# Tuning a nanobody against an adrenodoxin-like protein

The target is an adrenodoxin-like protein, possibly a single domain of it. The site is an acidic helical stretch with its flanking loops and a bit of strand.

Target sequence: MPSVTFILPDGSKKSYEAAEGETLLNLAHRNDPDLLEGACEGSLACSTCHVIVDPKFYDAVEMYNPISDEENDMLDLAFGLTETSRLGCQIKITKDIDGLCLTIPRGTRNISLDKQGND

Starting nanobody (VHH): DVQLVESGGGLVQPGGSLRLSCAASGDASSIRPMGWYRQAPGKQRELVATISFARRTKYADSVKGRFTISRDNAKNTVYLQMNSLRPEDTAVYYCNAGVLTVSGYLEDYWGQGTLVTVSS

Backbone model:
């Protein structure tokens, strides 16, 4: 079974074994619902399943899960966006990306923006 | 605010090449998609190419294979390499950028335009 490692915002790691072809969002939800929000449940209407793919896996993830225009538009709305960011609902886990490592970004909007009286 | 400044337009013969640049100034940390649009006399402004922050590109069918959009995220600059230019590419070319607001939507910013003339 392909393995996936999540690096959480606090730096801790959690690893799980995925079913072949399972989405990263589904893997996260069935093992720990707090890993990824995924509010739109993969409909590409939100960016709450935003993950940062470890650069050494990015080309392989892109090869087997090409990013669509719709995902790309939604990613541009994600806080903490990087050049290796993807939406977890769009990544199907297969043996081709076994050992996939990714980081869960910190929250995108928080009380500190409001403390400046401003946002 | 963000200001967009285009450069690189000019007069060129058919079959020639030009490279357009557009630099964003101001608070560039929230710039996400960037792109190029063009408007020929008497026509509506049309999309030429866009590039996302992660460098995913889209092109109008009329320019695929001839134009290449790219960006330098460290400089918040977008480029348009225009090859095999044709008279129908004659237009004012406008830079566009989407800036992510704290409300979570993109606000559009536009440059003043740079003229490209392809004369036969």
């Amino acid at each position: 079974m392909p393995s996936v490692t999540f690096i959480l915002p606090d730096g801790s790691k959690k690893s799980y074994e995925a079913a072949e072809g399972e989405t990263l969002l589904n893997l996260a939800h069935r093992n720990d619902p707090d890993l990824l929000e995924g509010a739109c449940e993969g409909s590409l209407a939100c960016s709450t399943c935003h993950v940062i793919v470890d650069p050494k896996f990015y080309d392989a993830v892109e090869m087997y899960n090409p990013i669509s225009d719709e995902e790309n538009d939604m990613l541009d709305l994600a806080f903490g966006l990087t050049e290796t960011s993807r939406l977890g609902c769009q990544i199907k886990i297969t043996k081709d990306i076994d050992g996939l490592c990714l980081t869960i970004p910190r929250g995108t909007r928080n009380i500190s923006l409001d403390k400046q009286g401003n946002d | 605010d963000v200001q967009l400044v285009e450069s690189g337009g000019g007069l060129v013969q058919p079959g020639g090449s030009l490279r357009l640049s557009c630099a964003a100034s101001g608070d560039a940390s929230s710039i996400r998609p960037m792109g190029w649009y063009r408007q020929a006399p008497g026509k509506q402004r049309e999309l030429v190419a866009t590039i996302s922050f992660a460098r995913r590109t889209k092109y109008a069918d009329s320019v695929k294979g001839r134009f290449t959009i790219s960006r330098d995220n460290a400089k918040n600059t977008v480029y348009l390499q225009m090859n095999s230019l044709r008279p129908e590419d004659t237009a004012v070319y406008y830079c566009n950028a989407g800036v992510l607001t704290v409300s979570g939507y993109l606000e559009d910013y536009w440059g003043q335009g740079t003229l490209v003339t392809v004369s036969s």

Every structure and binding outcome here is computed, not measured. Numbering is sequential along each chain rather than by an antibody scheme. Swaps are always in the binder, and each trial is compared with the parent sequence, the best design so far.

## Trial 1: L106M

L106 in CDR3 has no reliable contacts, since the starting design lacks a credible docked position. The L106M variant is predicted to bind worse and is dropped. It also fails to dock convincingly, so contacts cannot explain the difference.

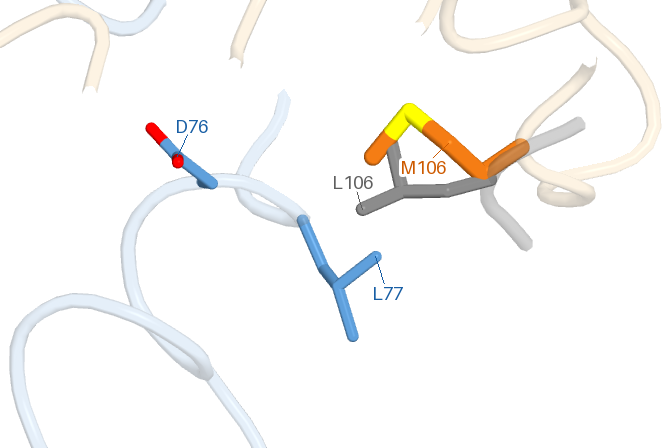
L106M near target D76 and L77, with the old side chain gray, the new one orange and target residues blue. Only one of the repeated predictions is pictured each time, with dashes for its possible hydrogen bonds; a bond that most other predictions lack is treated as absent in the text.

## Trial 2: P33K+A54R

Neither P33 in CDR1 nor A54 in CDR2 has a defined partner. Against the target, the modelled P33K+A54R form outperforms the parent sequence and replaces it.

The backbone of K33 hydrogen-bonds to target D76. R54 lies against target Y58 and E83, hydrogen-bonding to Y58 and to the backbone of E83 and S85. Positive charge plausibly suits this acidic surface, though this trial cannot separate the swaps.

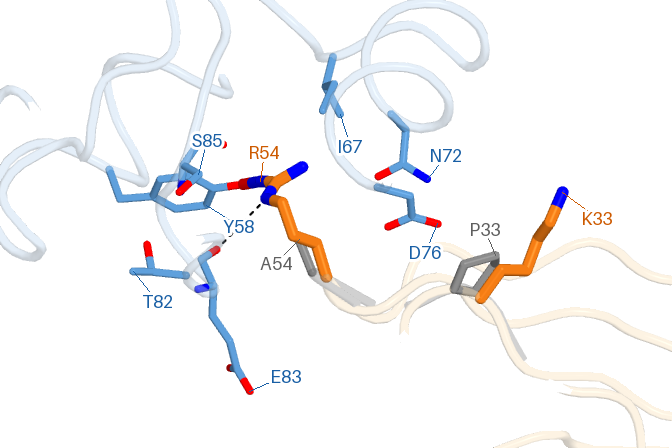
P33K+A54R with target Y58, D76, E83 and S85.

## Trial 3: T101Y

T101 in CDR3 only grazes target F79. According to the prediction, T101Y makes the binder worse at holding the target, so threonine stays. The variant has no dependable placement, perhaps because this edge position cannot accommodate a large ring.

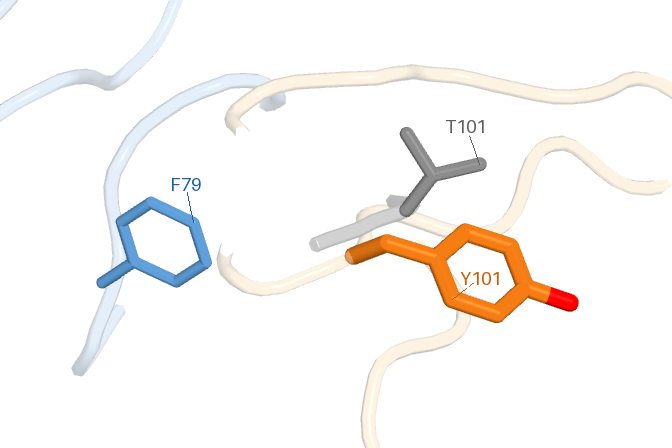
T101Y laid onto the parent pose, beside target F79.

## Trial 4: L100F+S103Y

In CDR3, L100 rests on target L77 and F79, while S103 brushes target S112 and K115. The binder with L100F+S103Y should bind about as avidly as the parent sequence, which is kept.

F100 covers L77 and F79 and reaches target A78, Y103 finds no stable partner, and binder K58 gains a salt bridge to target D73. The hydrophobic patch seems to accept a ring, but the added contacts bring no net benefit.

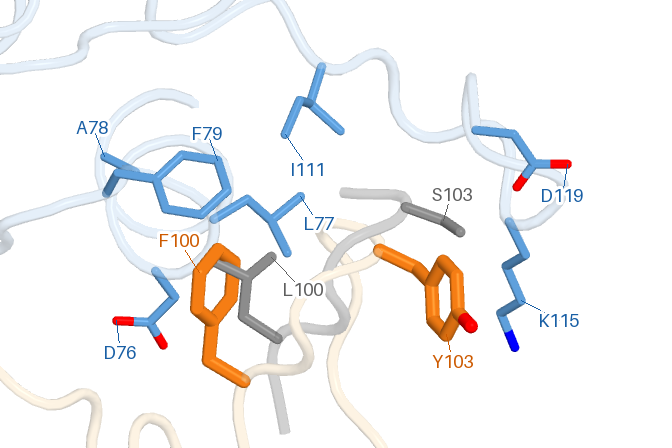
L100F+S103Y with target L77, A78, F79 and K115.

## Trial 5: K33P

K33 bonds to target D76 through its backbone, and this swap restores the original proline. The K33P variant is predicted to bind better and becomes the parent sequence.

P33 packs against D76, and its rigid ring may steady CDR1. The design now differs from the start only by A54R, so that swap improves the prediction without the lysine.

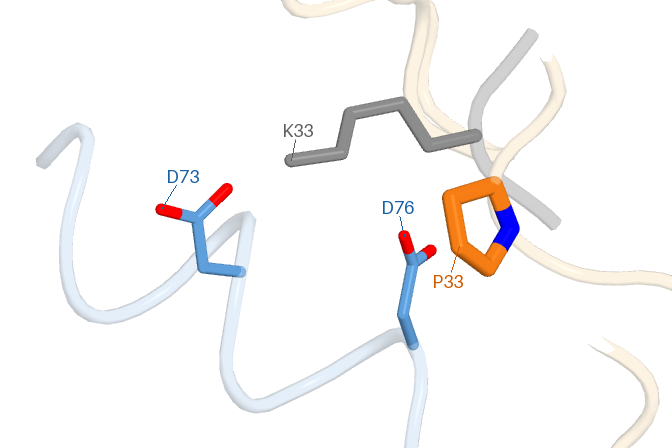
K33P with target D73 and D76.

## Trial 6: R54L+V102Q

R54 hydrogen-bonds to target Y58 and the backbone of E83 and S85, and leans on E83. V102 in CDR3 skims target F79. In the model, R54L+V102Q performs far better than the parent sequence, and both swaps carry forward.

L54 nestles against target L75 and E83, with its backbone bonded to target N72. Q102 still only skims F79. A snug nonpolar fit at 54 is a plausible explanation, but neither swap is isolated.

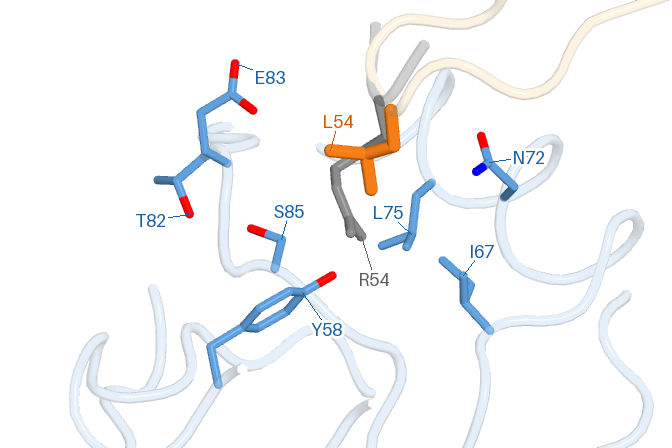
R54L with target Y58, N72, L75, E83 and S85.

## Trial 7: R56W

R56 in CDR2 lies along target D69, N72 and D73, forming salt bridges with the aspartates. By the prediction, R56W leaves the binder far worse at holding the target, and it is set aside.

W56 touches target I67 and N72, but the salt bridges are gone, as is a hydrogen bond from binder framework N73 to target E83. Aromatic surface apparently cannot replace charge pairing here.

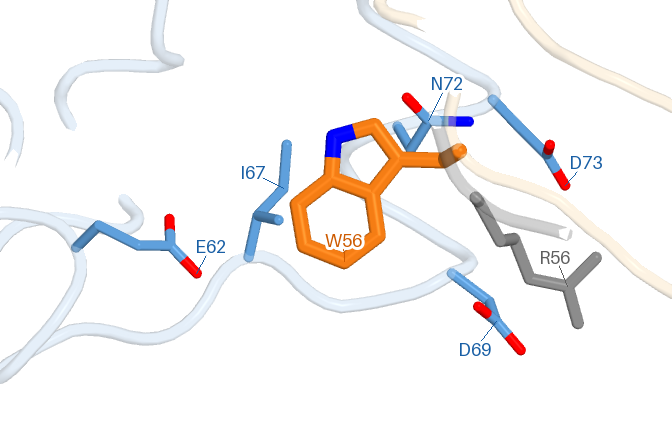
R56W with target I67, D69, N72 and D73.

## Trial 8: L100I

L100 sits on target L77 and F79. The binder with L100I should bind less avidly than the parent sequence, so leucine remains. I100 meets the same residues, leaving the loss unexplained by contacts. Branching closer to the backbone may fit less well.

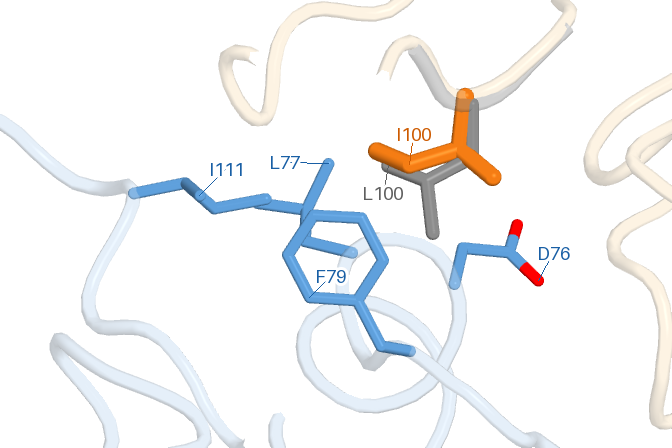
L100I with target L77 and F79, the old binder laid onto the new pose.

## Trial 9: R56V

R56 pairs with target D69 and D73 and rests on N72. The R56V variant is predicted to bind far worse and is discarded. V56 retains only the N72 contact. Large and small neutral replacements both lose badly, suggesting that arginine's charge and reach matter.

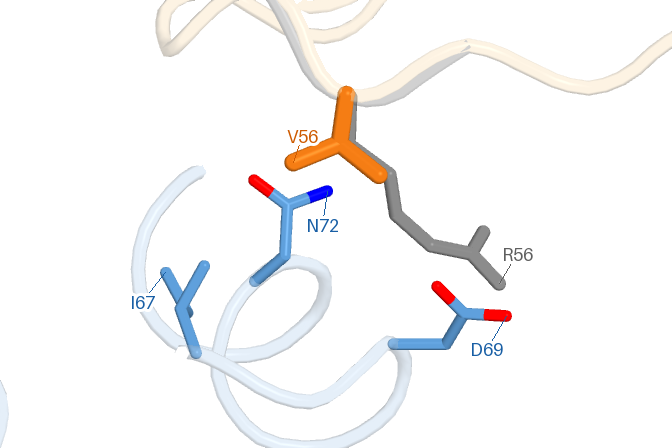
R56V with target I67, D69 and N72, the old binder laid onto the new pose.

## Trial 10: F53H+T101R

F53 in CDR2 packs against target L81 and bonds to target D76 through its backbone, while T101 grazes target F79. The modelled F53H+T101R form performs far worse than the parent sequence, which stands.

H53 and R101 keep those contacts, but their neighbours shift. Binder L54 trades target L75 for L81, and binder K58 meets target D69. Binder R56 loses its salt bridge to target D73, and binder N73 its bond to target E83. Either swap could cause this apparently costly rearrangement.

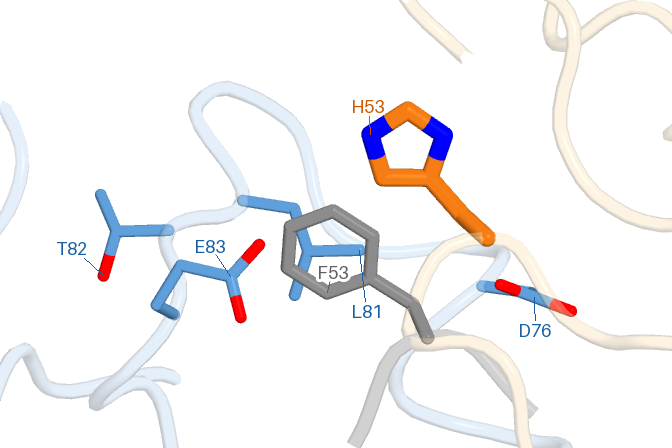
F53H with target D76, L81, T82 and E83.

## Trial 11: S52T

S52 in CDR2 hydrogen-bonds to target N72. According to the prediction, S52T makes the binder better at holding the target, and it joins the parent sequence.

T52 keeps the bond and also packs against target D76. Threonine preserves the hydroxyl while adding a methyl group, which probably fills a small gap.

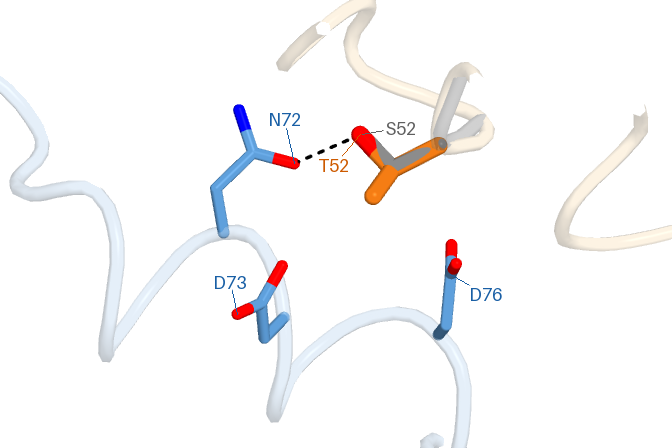
S52T with target N72, D73 and D76, the old binder laid onto the new pose.

## Trial 12: R32V+L54T

R32 in CDR1 hydrogen-bonds to the backbone of target D76 and A78 and lies against D76 and L81. L54 contacts target N72, L75 and E83. The binder with R32V+L54T should bind far less avidly than the parent sequence and is dropped.

No convincing complex emerges. Valine cannot make arginine's side-chain hydrogen bonds, and threonine offers less nonpolar surface than leucine, so either could be responsible.

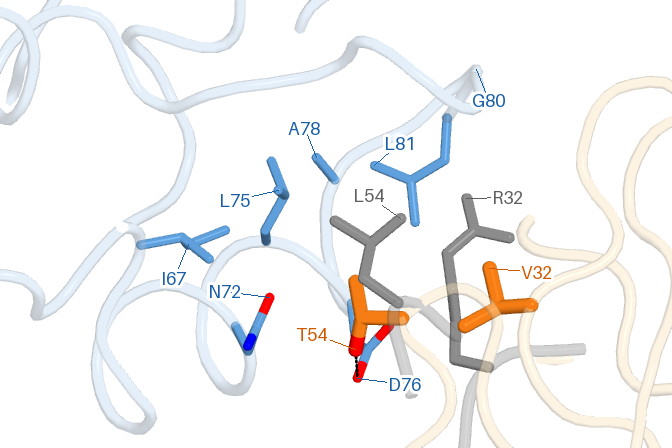
R32V+L54T with target N72, L75, D76, A78 and L81.

## Trial 13: L54I

L54 packs against target L75 and E83, its backbone bonded to N72. The L54I variant is predicted to bind far worse, so leucine stays.

I54 touches N72 and E83 but loses L75 and the backbone bond. Binder T52 now presses on N72, while binder R56 lets go of target D73. Since the two side chains are isomers, shape probably matters here as well as hydrophobicity.

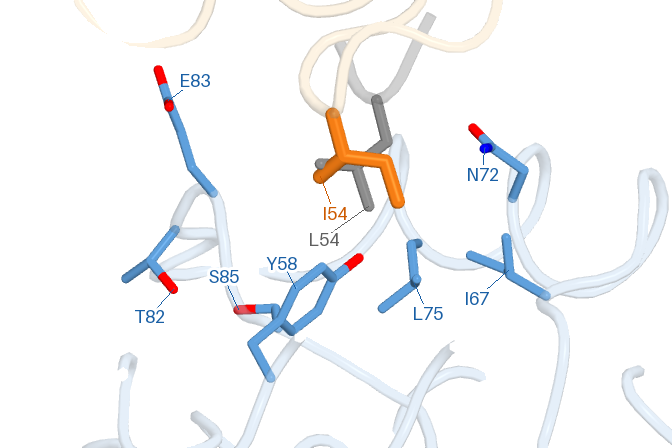
L54I with target N72, L75 and E83.

## Trial 14: R55Y+R56P

In CDR2, R55 forms a salt bridge with target E83, and R56 with target D69 and D73. Against the target, the computed R55Y+R56P form does far worse than the parent sequence and is not kept.

The binder no longer docks reliably. Both positive charges are removed, and proline may distort the loop. Losing R56 alone is already costly, so the share due to R55Y is unknown.

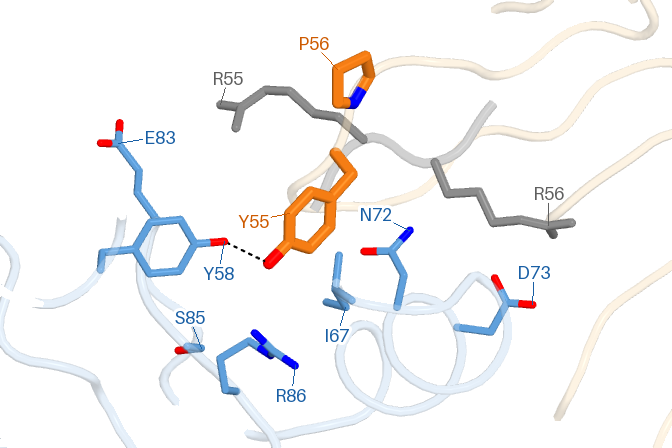
R55Y+R56P with target N72, D73 and E83.

## Trial 15: L54Y

L54 sits between target L75 and E83 and bonds to N72. In the prediction, L54Y makes the binder far worse at holding the target, and the parent sequence stands. No trustworthy pose remains. A rigid, broad ring may not fit a space that takes leucine or flexible arginine.

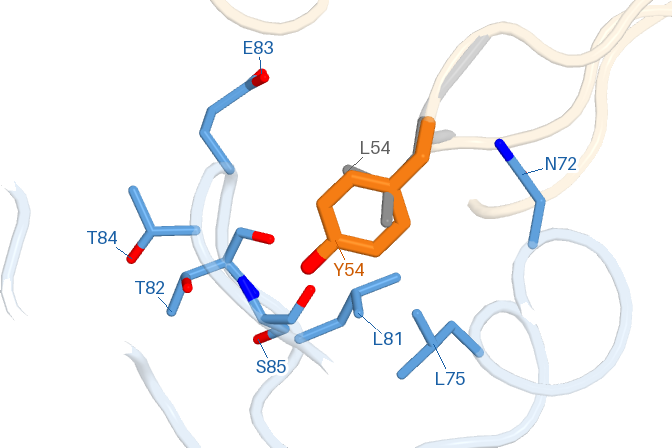
L54Y laid onto the parent pose, with target N72, L75, L81 and E83.

## Trial 16: L100A+Q102S

L100 covers target L77 and F79, and Q102 lightly touches F79. The binder with L100A+Q102S should bind far less avidly than the parent sequence, so neither swap is kept.

A100 has no lasting contact, while the backbone of S102 bonds to target R109. Uncovering the hydrophobic patch is a likely cost, although Q102S may contribute.

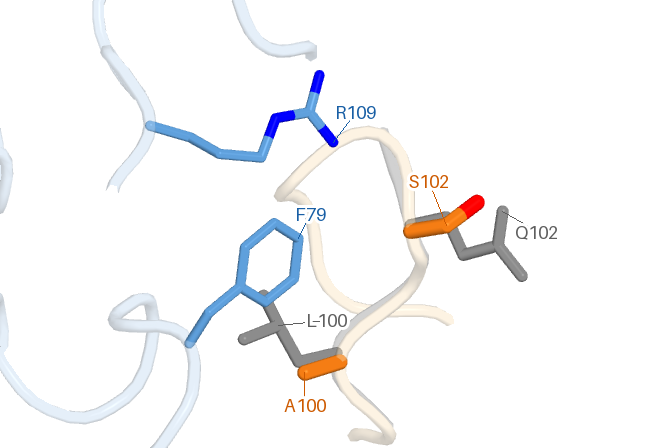
L100A+Q102S with target F79 and R109, the old binder laid onto the new pose.

## Trial 17: R32F

R32 bonds to the backbone of target D76 and A78 and rests on D76 and L81. The R32F variant is predicted to bind far worse and is discarded. Its placement becomes uncertain. Phenylalanine, like valine, has no side-chain donor, suggesting that arginine's hydrogen bonds anchor CDR1.

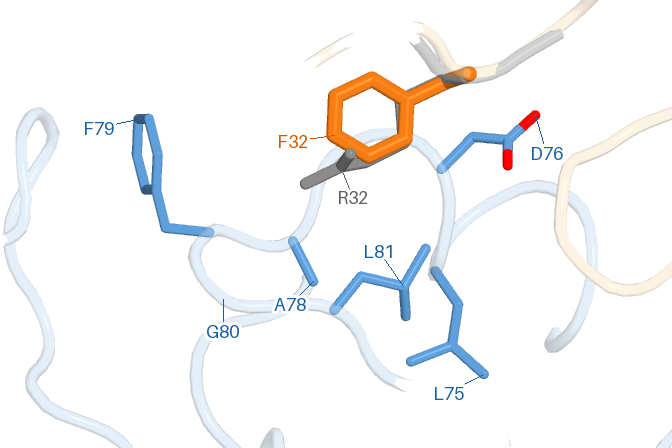
R32F laid onto the parent pose, with target D76, A78 and L81.

## Trial 18: F53R

F53 lies on target L81 and T82, its backbone bonded to D76. The modelled F53R form performs far worse than the parent sequence, so phenylalanine stays. The variant settles into no clear pose. Even on an acidic target, this spot seems to prefer a nonpolar ring to a charge.

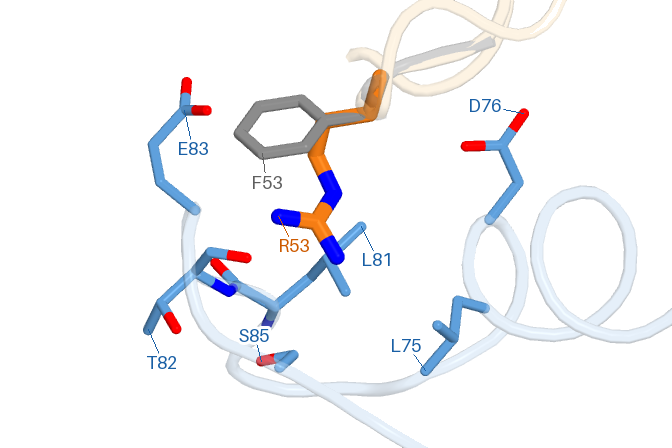
F53R laid onto the parent pose, with target D76, L81 and T82.

## The resulting design

The best design overall comes from trial 11 and differs from the start by S52T+A54L+V102Q. It is predicted to bind far better than the start, with a confidently modelled interface.

Final sequence: DVQLVESGGGLVQPGGSLRLSCAASGDASSIRPMGWYRQAPGKQRELVATITFLRRTKYADSVKGRFTISRDNAKNTVYLQMNSLRPEDTAVYYCNAGVLTQSGYLEDYWGQGTLVTVSS

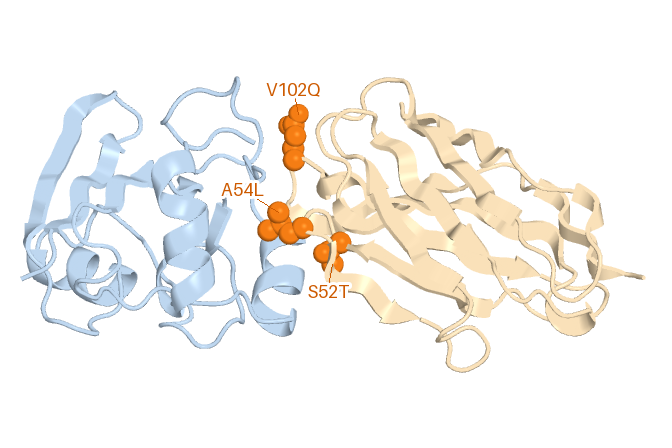
The final complex, with the target pale blue, the binder pale orange and side chains that differ from the start as orange spheres.

## What this target wants

The predictions favor an interface centred on CDR2, with arginines at specific spots. Binder R56 pairs with target D69 and D73, and binder R32 grips the backbone of target D76 and A78. Binder R55 and N73 meet target E83, though neither is tested alone.

Between these polar anchors, the models favor closely fitted side chains: binder P33 on target D76, T52 with its hydroxyl on target N72, F53 on target L81 and T82, and L54 on target L75 and E83. In CDR3, position 100 appears to need a sizeable hydrophobe, such as leucine, over target L77 and F79, with binder L106 also resting on L77.

The predictions argue against neutral replacements at binder positions 32 and 56, arginine at 53, isoleucine or tyrosine at 54, isoleucine at 100 and tyrosine at 101.